Side-chain requirements of a minibinder for a bacterial cupin domain

The target was an (S)-ureidoglycine aminohydrolase cupin domain-containing protein from Pseudomonadota. Its binding site consisted mostly of β-strands, with hydrophobic side chains among polar and charged ones. All structures and binding outcomes described here were computed, and none was measured.

Target sequence: MTTWLEHVSEDGKLLTGFWEATPGTYRVTYNADEMVHIFEGKATLKADNGDPVTYIAGDSFLVKAGFKGTWMTQQTVRKIFAIRVPQDATSPFGE

Starting binder, a helical design of 93 residues: QSLSELYREAYRNLRIPEIVAEFIRDLLEVIMELRKEDSERARRIVRALSYAVVGALEGMSEEERDKLFEEMSEEERKELLRAIKEVEEARRQ

The predicted pose of the binder on its target:
């Protein structure tokens, strides 16, 4: 997977970028709210305590801070993301 | 493809409306910042963020959209309408 960090808002609250990943499954932890729009591909996001949700090209969705689960890329995903930078900041992906 | 569309519609509504509304306003502010940069890179990012905004807006209920629009500044409303127009024009291709 590859991440491109593109812009930090003038007030420092929002970090935006592009992301691409070929097929694969990853354990993910989100420490910040992240808004996503998928331009290409197909991915399934499953919270440890929830049902899987599949997103495809054209979908926008929010992943809340505190999400723990898996991201499965079924078809190469290209997306834009925006992360609300938390007060006690960690990595942009929440690790 | 109707099955795929139904699937997408079912999942678009599984979010927290207040957080989504705040994100939309933040994204519009970033779009306005980027428009000040007269560059192809900034224009590509603006177009991409416009898709995110419109998609998030489409996932909201009519009541949620009305409340968001009422709370927005006139400048934010103009930018939202511009984003909608840009995405709709792109989708017609």
């Amino acid at each position: 997977m590859t991440t491109w960090l593109e812009h930090v808002s003038e007030d420092g609250k929002l970090l935006t970028g592009f992301w691409e990943a070929t097929p694969g499954t990853y354990r993910v932890t989100y420490n910040a709210d992240e808004m996503v729009h998928i331009f290409e591909g197909k991915a399934t996001l499953k919270a440890d305590n929830g049902d899987p949700v599949t997103y495809i090209a054209g979908d926008s969705f929010l992943v809340k801070a505190g999400f723990k689960g898996t991201w499965m890329t079924q078809q190469t995903v290209r997306k834009i993301f925006a992360i609300r930078v938390p007060q006690d900041a960690t990595s942009p992906f929440g690790e | 493809q109707s099955l795929s569309e139904l699937y997408r519609e079912a999942y678009r509504n599984l979010r927290i409306p207040e957080i989504v509304a705040e994100f939309i306003r933040d994204l519009l502010e970033v779009i306005m910042e980027l428009r000040k940069e007269d560059s192809e890179r900034a224009r590509r990012i603006v177009r991409a963020l416009s898709y995110a905004v419109v998609g998030a807006l489409e996932g909201m209920s009519e009541e949620e959209r009305d409340k968001l629009f009422e709370e927005m500044s006139e400048e934010e409303r103009k930018e939202l309408l511009r984003a909608i127009k840009e995405v709709e024009e792109a989708r017609r291709q």

Each variant was compared with the parent sequence, meaning the best design up to that point.

1. Given I45F/G55H, the model expected greatly diminished binding. In the binder's third helix, Phe45 kept the isoleucine's contacts with target Glu6 and Phe18 and added Thr16 and Gly17, while His55 hydrogen-bonded to target His37. However, the pose shifted and the second helix lost packing against target Leu14, suggesting that the added bulk displaced the binder.

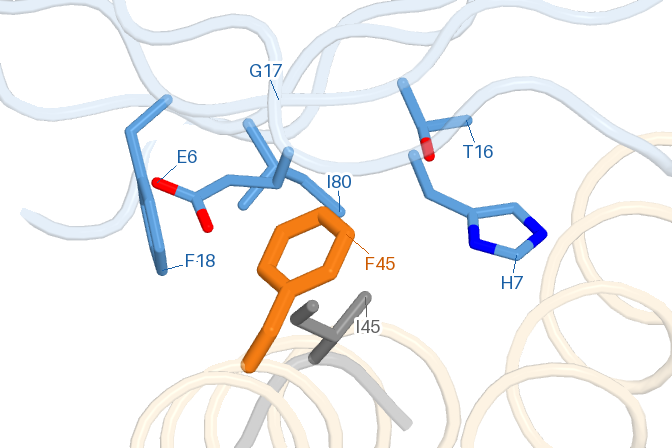
The I45F change near target Glu6, Thr16 and Phe18, with the old side chain gray, the new one orange and target residues blue. In every panel, a dashed line is a polar contact in that particular model; the description keeps to bonds found in a majority of the models.

2. Swapping in Y7N/Y51I left a far weaker predicted binder. Position 7, in the first helix, had little contact before or after. Ile51, in the third, still lay against target His37 and Phe39 but lacked the tyrosine's backbone hydrogen bond to His37, and binder Ala48 lost target Ile80.

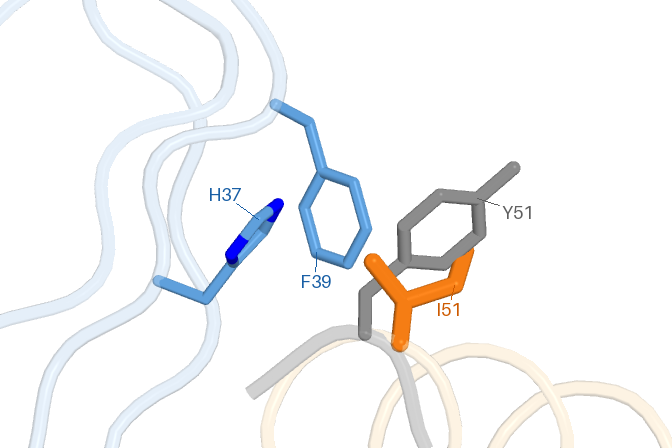
Y51I beside target His37 and Phe39.

3. Predicted binding with Y51N worsened sharply. Asn51 retained both the backbone hydrogen bond and the packing against target His37 and Phe39, so the contacts did not explain the loss. Plausibly, these two rings needed the broad aromatic surface of tyrosine.

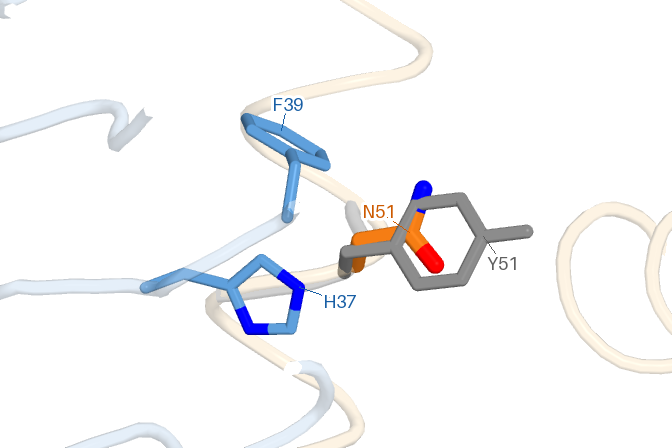
Y51N with target His37 and Phe39.

4. The V30K/E37L/A48M/A56Q variant was predicted to bind far less strongly than the parent sequence and could not be placed reliably on the target. Binder Val30 had rested on target His7, Ser9 and Leu14, and Ala48 on Phe18, Phe39 and Ile80. Longer side chains may not have fitted there, although no single change could be blamed.

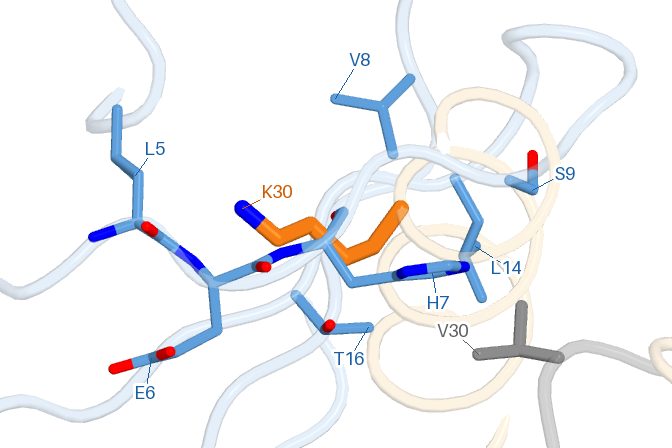
V30K laid onto the earlier pose, near target His7, Ser9 and Leu14.

5. With V20P/L27I, the model expected improved binding, and this variant became the parent sequence. Pro20, in the loop before the second helix, packed against target Leu62, which valine had only grazed. Within that helix, Ile27 exchanged target Leu14 for Met35 and Ala82, and binder Glu22 gained a salt bridge to target Arg84. A stiffer loop, a better hydrophobic fit or both may have helped.

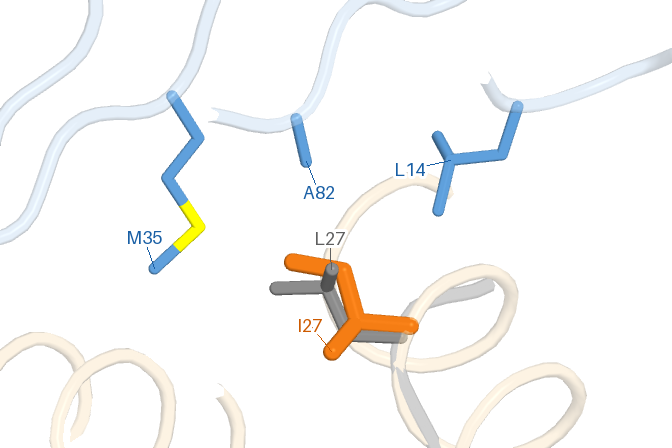
L27I among target Leu14, Met35 and Ala82.

6. Introducing F23Y/A48I gave a much weaker predicted binder with no dependable pose. Phe23, in the second helix, had been surrounded by target Leu14, Asp33, Met35, Leu62, Ala82 and Arg84. Either burying a hydroxyl there or crowding the hydrophobic surface beneath binder Ala48 could have been responsible.

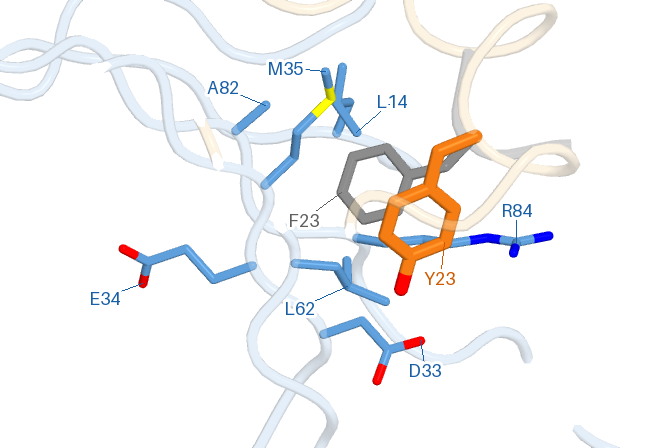
F23Y superposed on the earlier pose, with target Leu14, Met35, Leu62 and Arg84.

7. Modelled binding with P17Q/F23A/E33N/R41A fell steeply, and the binder's position became uncertain. The changes removed the ring of Phe23 and replaced Glu33 and Arg41, which had made a hydrogen bond to target His7 and a salt bridge to target Glu6, respectively. Their separate costs could not be resolved.

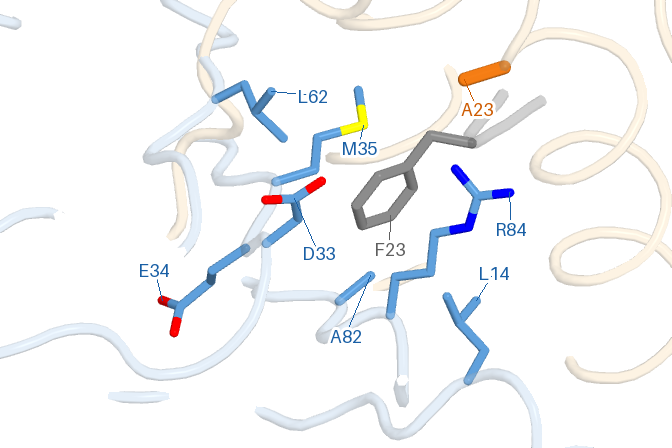
F23A overlaid on the earlier pose, amid target Leu14, Met35, Leu62 and Ala82.

8. The P20F/F23V/I27A/V30T variant appeared in the model to bind far more weakly than its parent. Val23 reached only target Met35 and Arg84, Ala27 scarcely met the surface, and Thr30 traded target Ser9 and Leu14 for His7. The pose moved, probably because the second helix no longer filled its hydrophobic patch.

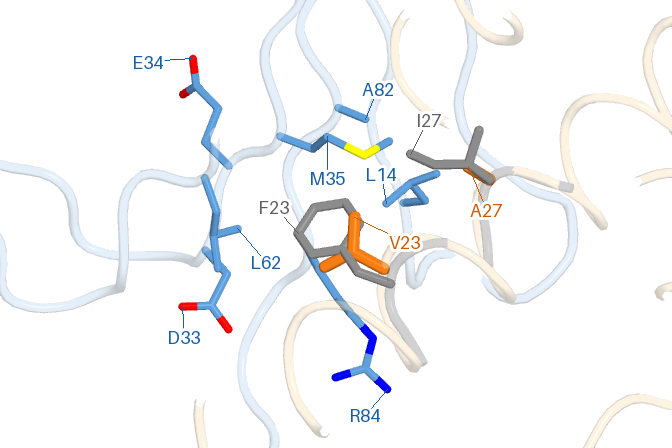
F23V and I27A near target Leu14, Met35, Ala82 and Arg84.

9. Given E18S, the model expected essentially unaltered binding, and the parent sequence was retained. The loop glutamate had only brushed target Leu62, and serine made no lasting contact. The salt bridge from binder Glu22 to target Arg84 disappeared without evident cost.

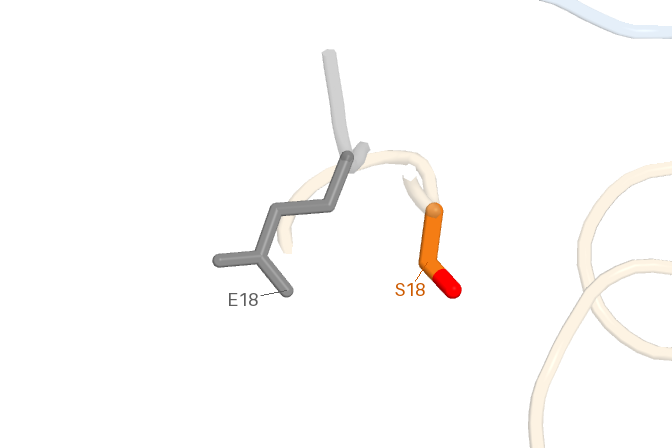
E18S, with no target residue near enough to be drawn.

10. Substituting I19Y produced a weaker predicted binder. The loop isoleucine had packed against target Met35 and Phe61, whereas tyrosine made only glancing contact with Leu62. A compact aliphatic side chain apparently suited this spot better than a large polar ring.

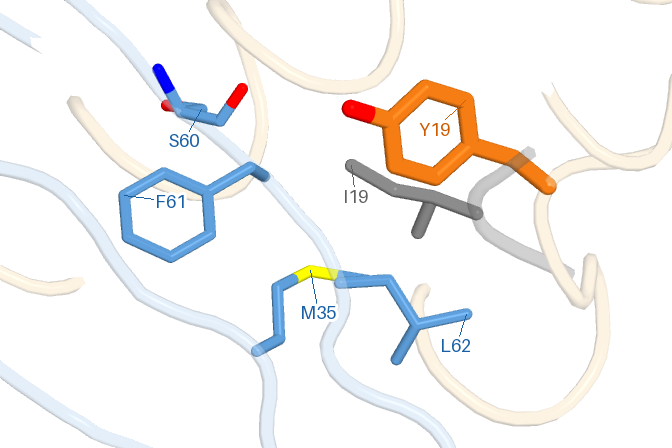
I19Y near target Met35, Phe61 and Leu62.

11. Predicted binding with P20I/A52H worsened. His52, in the third helix, reached beyond the alanine to target Met35, Val36 and Ile80 and added hydrogen bonds. Ile20 also touched Met35, but binder Ile19 and Ile27 both lost it. Burial of a polar ring or loss of the proline may have outweighed the new contacts.

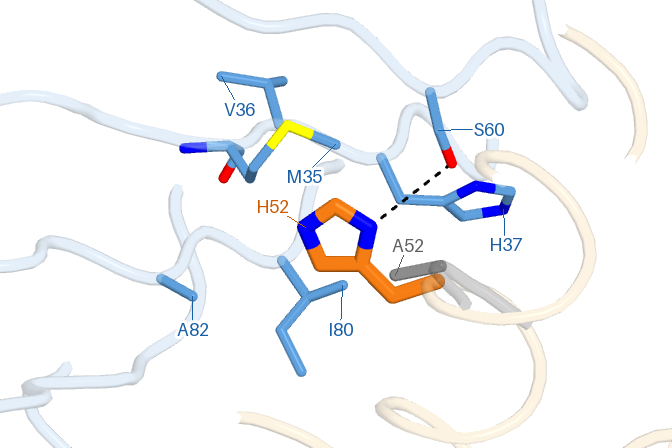
A52H among target Met35, His37, Ser60 and Ile80.

12. The A52M variant was predicted to bind more strongly than the parent sequence and replaced it. Alanine had packed only against target His37. Methionine extended to Met35, Val36, Ile80, Phe81 and Ala82 while keeping the backbone hydrogen bond to Ser60. Its flexible, nonpolar chain probably filled a hollow that alanine had left empty.

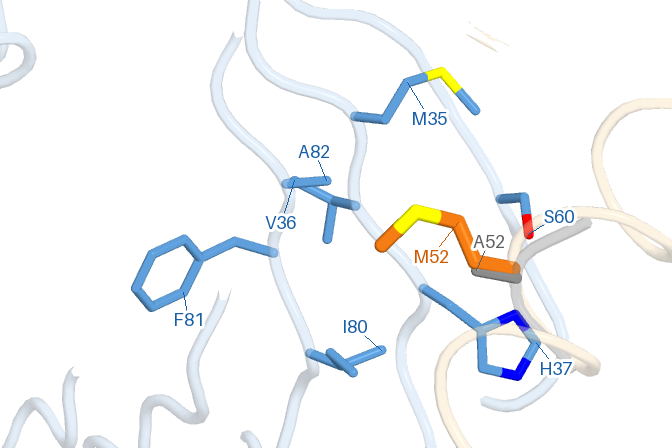
A52M with target Met35, Val36, His37, Ile80, Phe81 and Ala82.

13. For R44M/I45Y, the model expected greatly diminished binding. Tyr45 spread over target Leu5, His7, Thr16 and neighboring residues and made hydrogen bonds to the target backbone. Yet Met44 could not keep the arginine's salt bridge to target Glu6, and binder Arg41 lost its own, while Glu33 lost its hydrogen bond to target His7. Extra packing apparently did not compensate for these polar links.

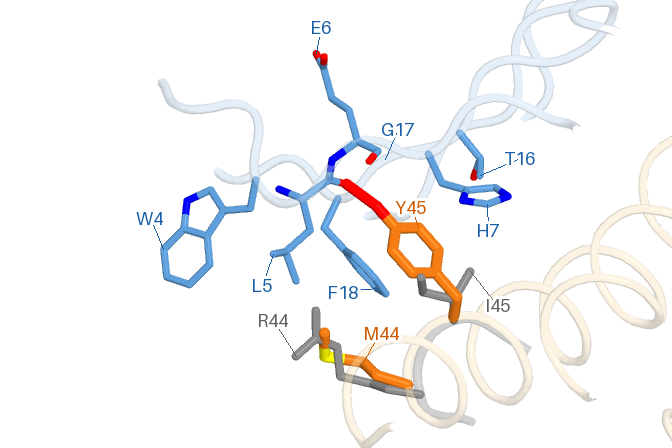
I45Y and R44M near target Leu5, Glu6, His7 and Phe18.

14. Swapping in E22S left an about equally good predicted binder, and the parent sequence stood. A hydrogen bond from this second-helix serine replaced the glutamate's salt bridge to target Arg84, suggesting that the charge was dispensable.

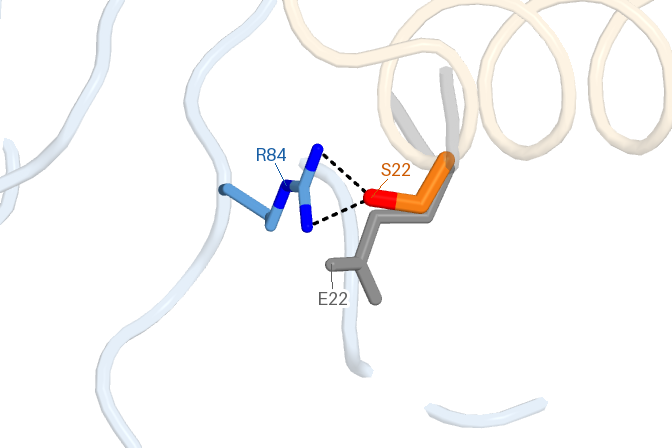
E22S beside target Arg84.

15. Modelled binding with Y7R/Y11F/E22S/A90E improved, and all four changes were carried forward. Neither first-helix tyrosine had held a stable contact in the parent. Arg7 now formed a salt bridge with target Asp59, hydrogen-bonded to the Thr54 backbone and lay against Ile56, while Phe11 packed on target Tyr55 and Asp59. Since E22S alone had been neutral and Glu90 made no lasting contact, the first-helix pair was the likeliest source of the gain.

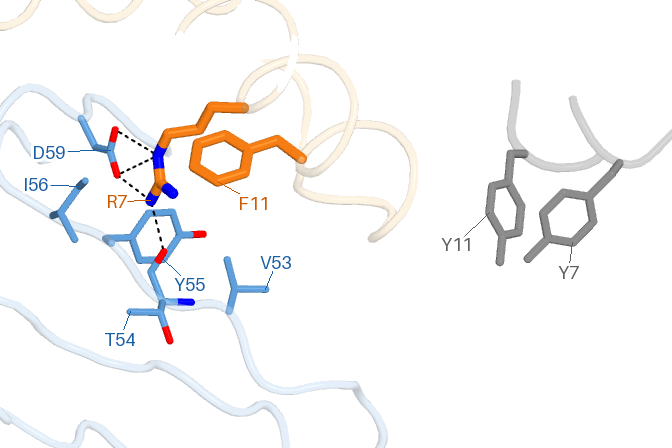
Y7R and Y11F near target Thr54, Tyr55, Ile56 and Asp59, with the old binder laid onto the new pose.

16. The I27M/A48S/L49F/Y51R variant was computed to bind far less strongly than the parent sequence. Met27 kept target Met35, and Phe49 added target Leu14, Thr16 and Ala82. However, Ser48 lost target Phe18, Arg51 only skimmed target His37 and Phe39, and binder Arg7 lost its contacts. The result was consistent with the earlier replacements of Tyr51, although that change was not isolated here.

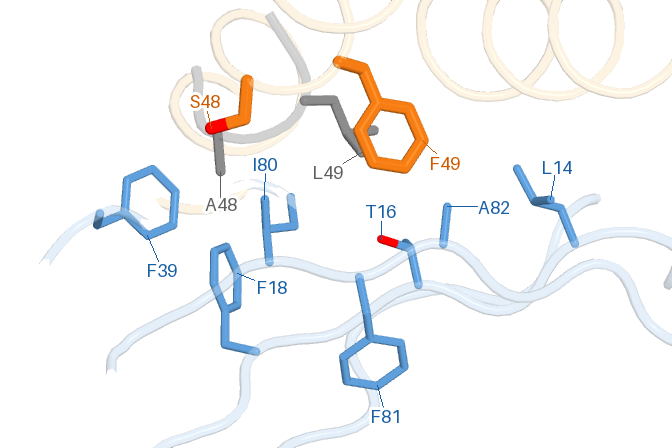
L49F and A48S near target Leu14, Thr16, Phe18, Phe39 and Ile80.

17. Given R44Y/G55Y, the model expected diminished binding. Binder Tyr44 kept target Phe18 but gave up the salt bridge to Glu6. The tyrosine replacing binder Gly55 packed against target His37 and Gly58, while binder Tyr51 lost its backbone hydrogen bond to His37. Either lost interaction could have contributed.

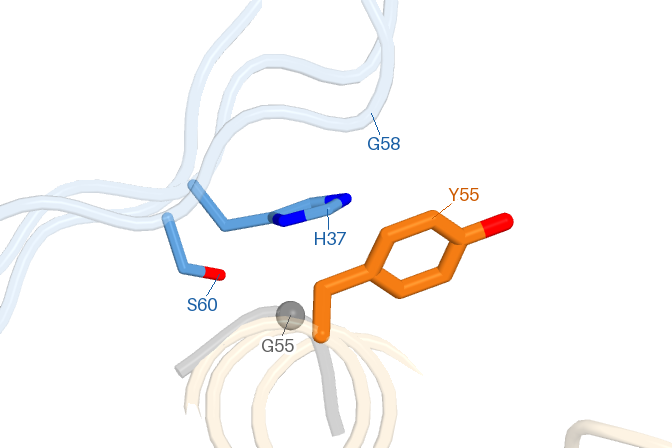
G55Y beside target His37, Gly58 and Ser60.

The best design was variant 15, which combined Y7R/Y11F/V20P/E22S/L27I/A52M/A90E. It had a confidently modelled interface and was predicted to bind far better than the starting design.

Final sequence: QSLSELRREAFRNLRIPEIPASFIRDILEVIMELRKEDSERARRIVRALSYMVVGALEGMSEEERDKLFEEMSEEERKELLRAIKEVEEERRQ

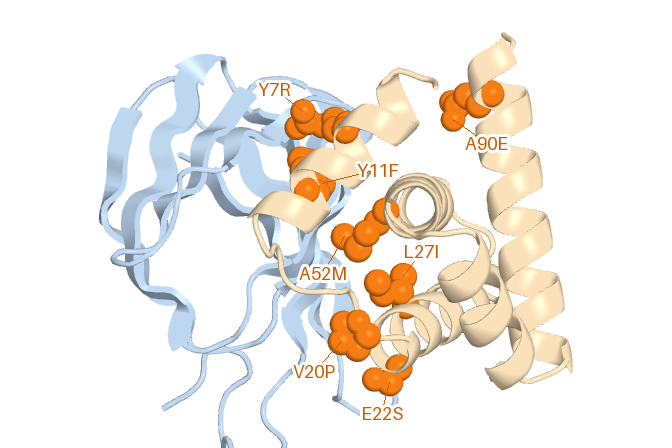
The final complex, with the target pale blue, the binder pale orange and side chains that differ from the start as orange spheres.

Overall, the predictions favored a hydrophobic center on the binder: Phe23 between target Leu14 and Leu62, aliphatic Ile19 and Ile27 against target Met35, flexible Met52 reaching target Ile80 to Ala82, and aromatic Tyr51 over target His37 and Phe39. Around it, they favored binder arginines at 7, facing target Asp59, and at 41 and 44, facing target Glu6, along with Phe11 on target Tyr55 and a loop proline at 20. Binder positions 18 and 22 tolerated serine.

The predictions disfavored replacing binder Tyr51 with asparagine or Ile19 with tyrosine. They also went against every variant that altered binder Phe23, Val30, Arg44 or Ala48, or put a ring at 45 or 55, although those changes were never tested alone. Added bulk was favored where it appeared to fill a nonpolar hollow, and generally not where it cost established polar contacts or shifted the pose.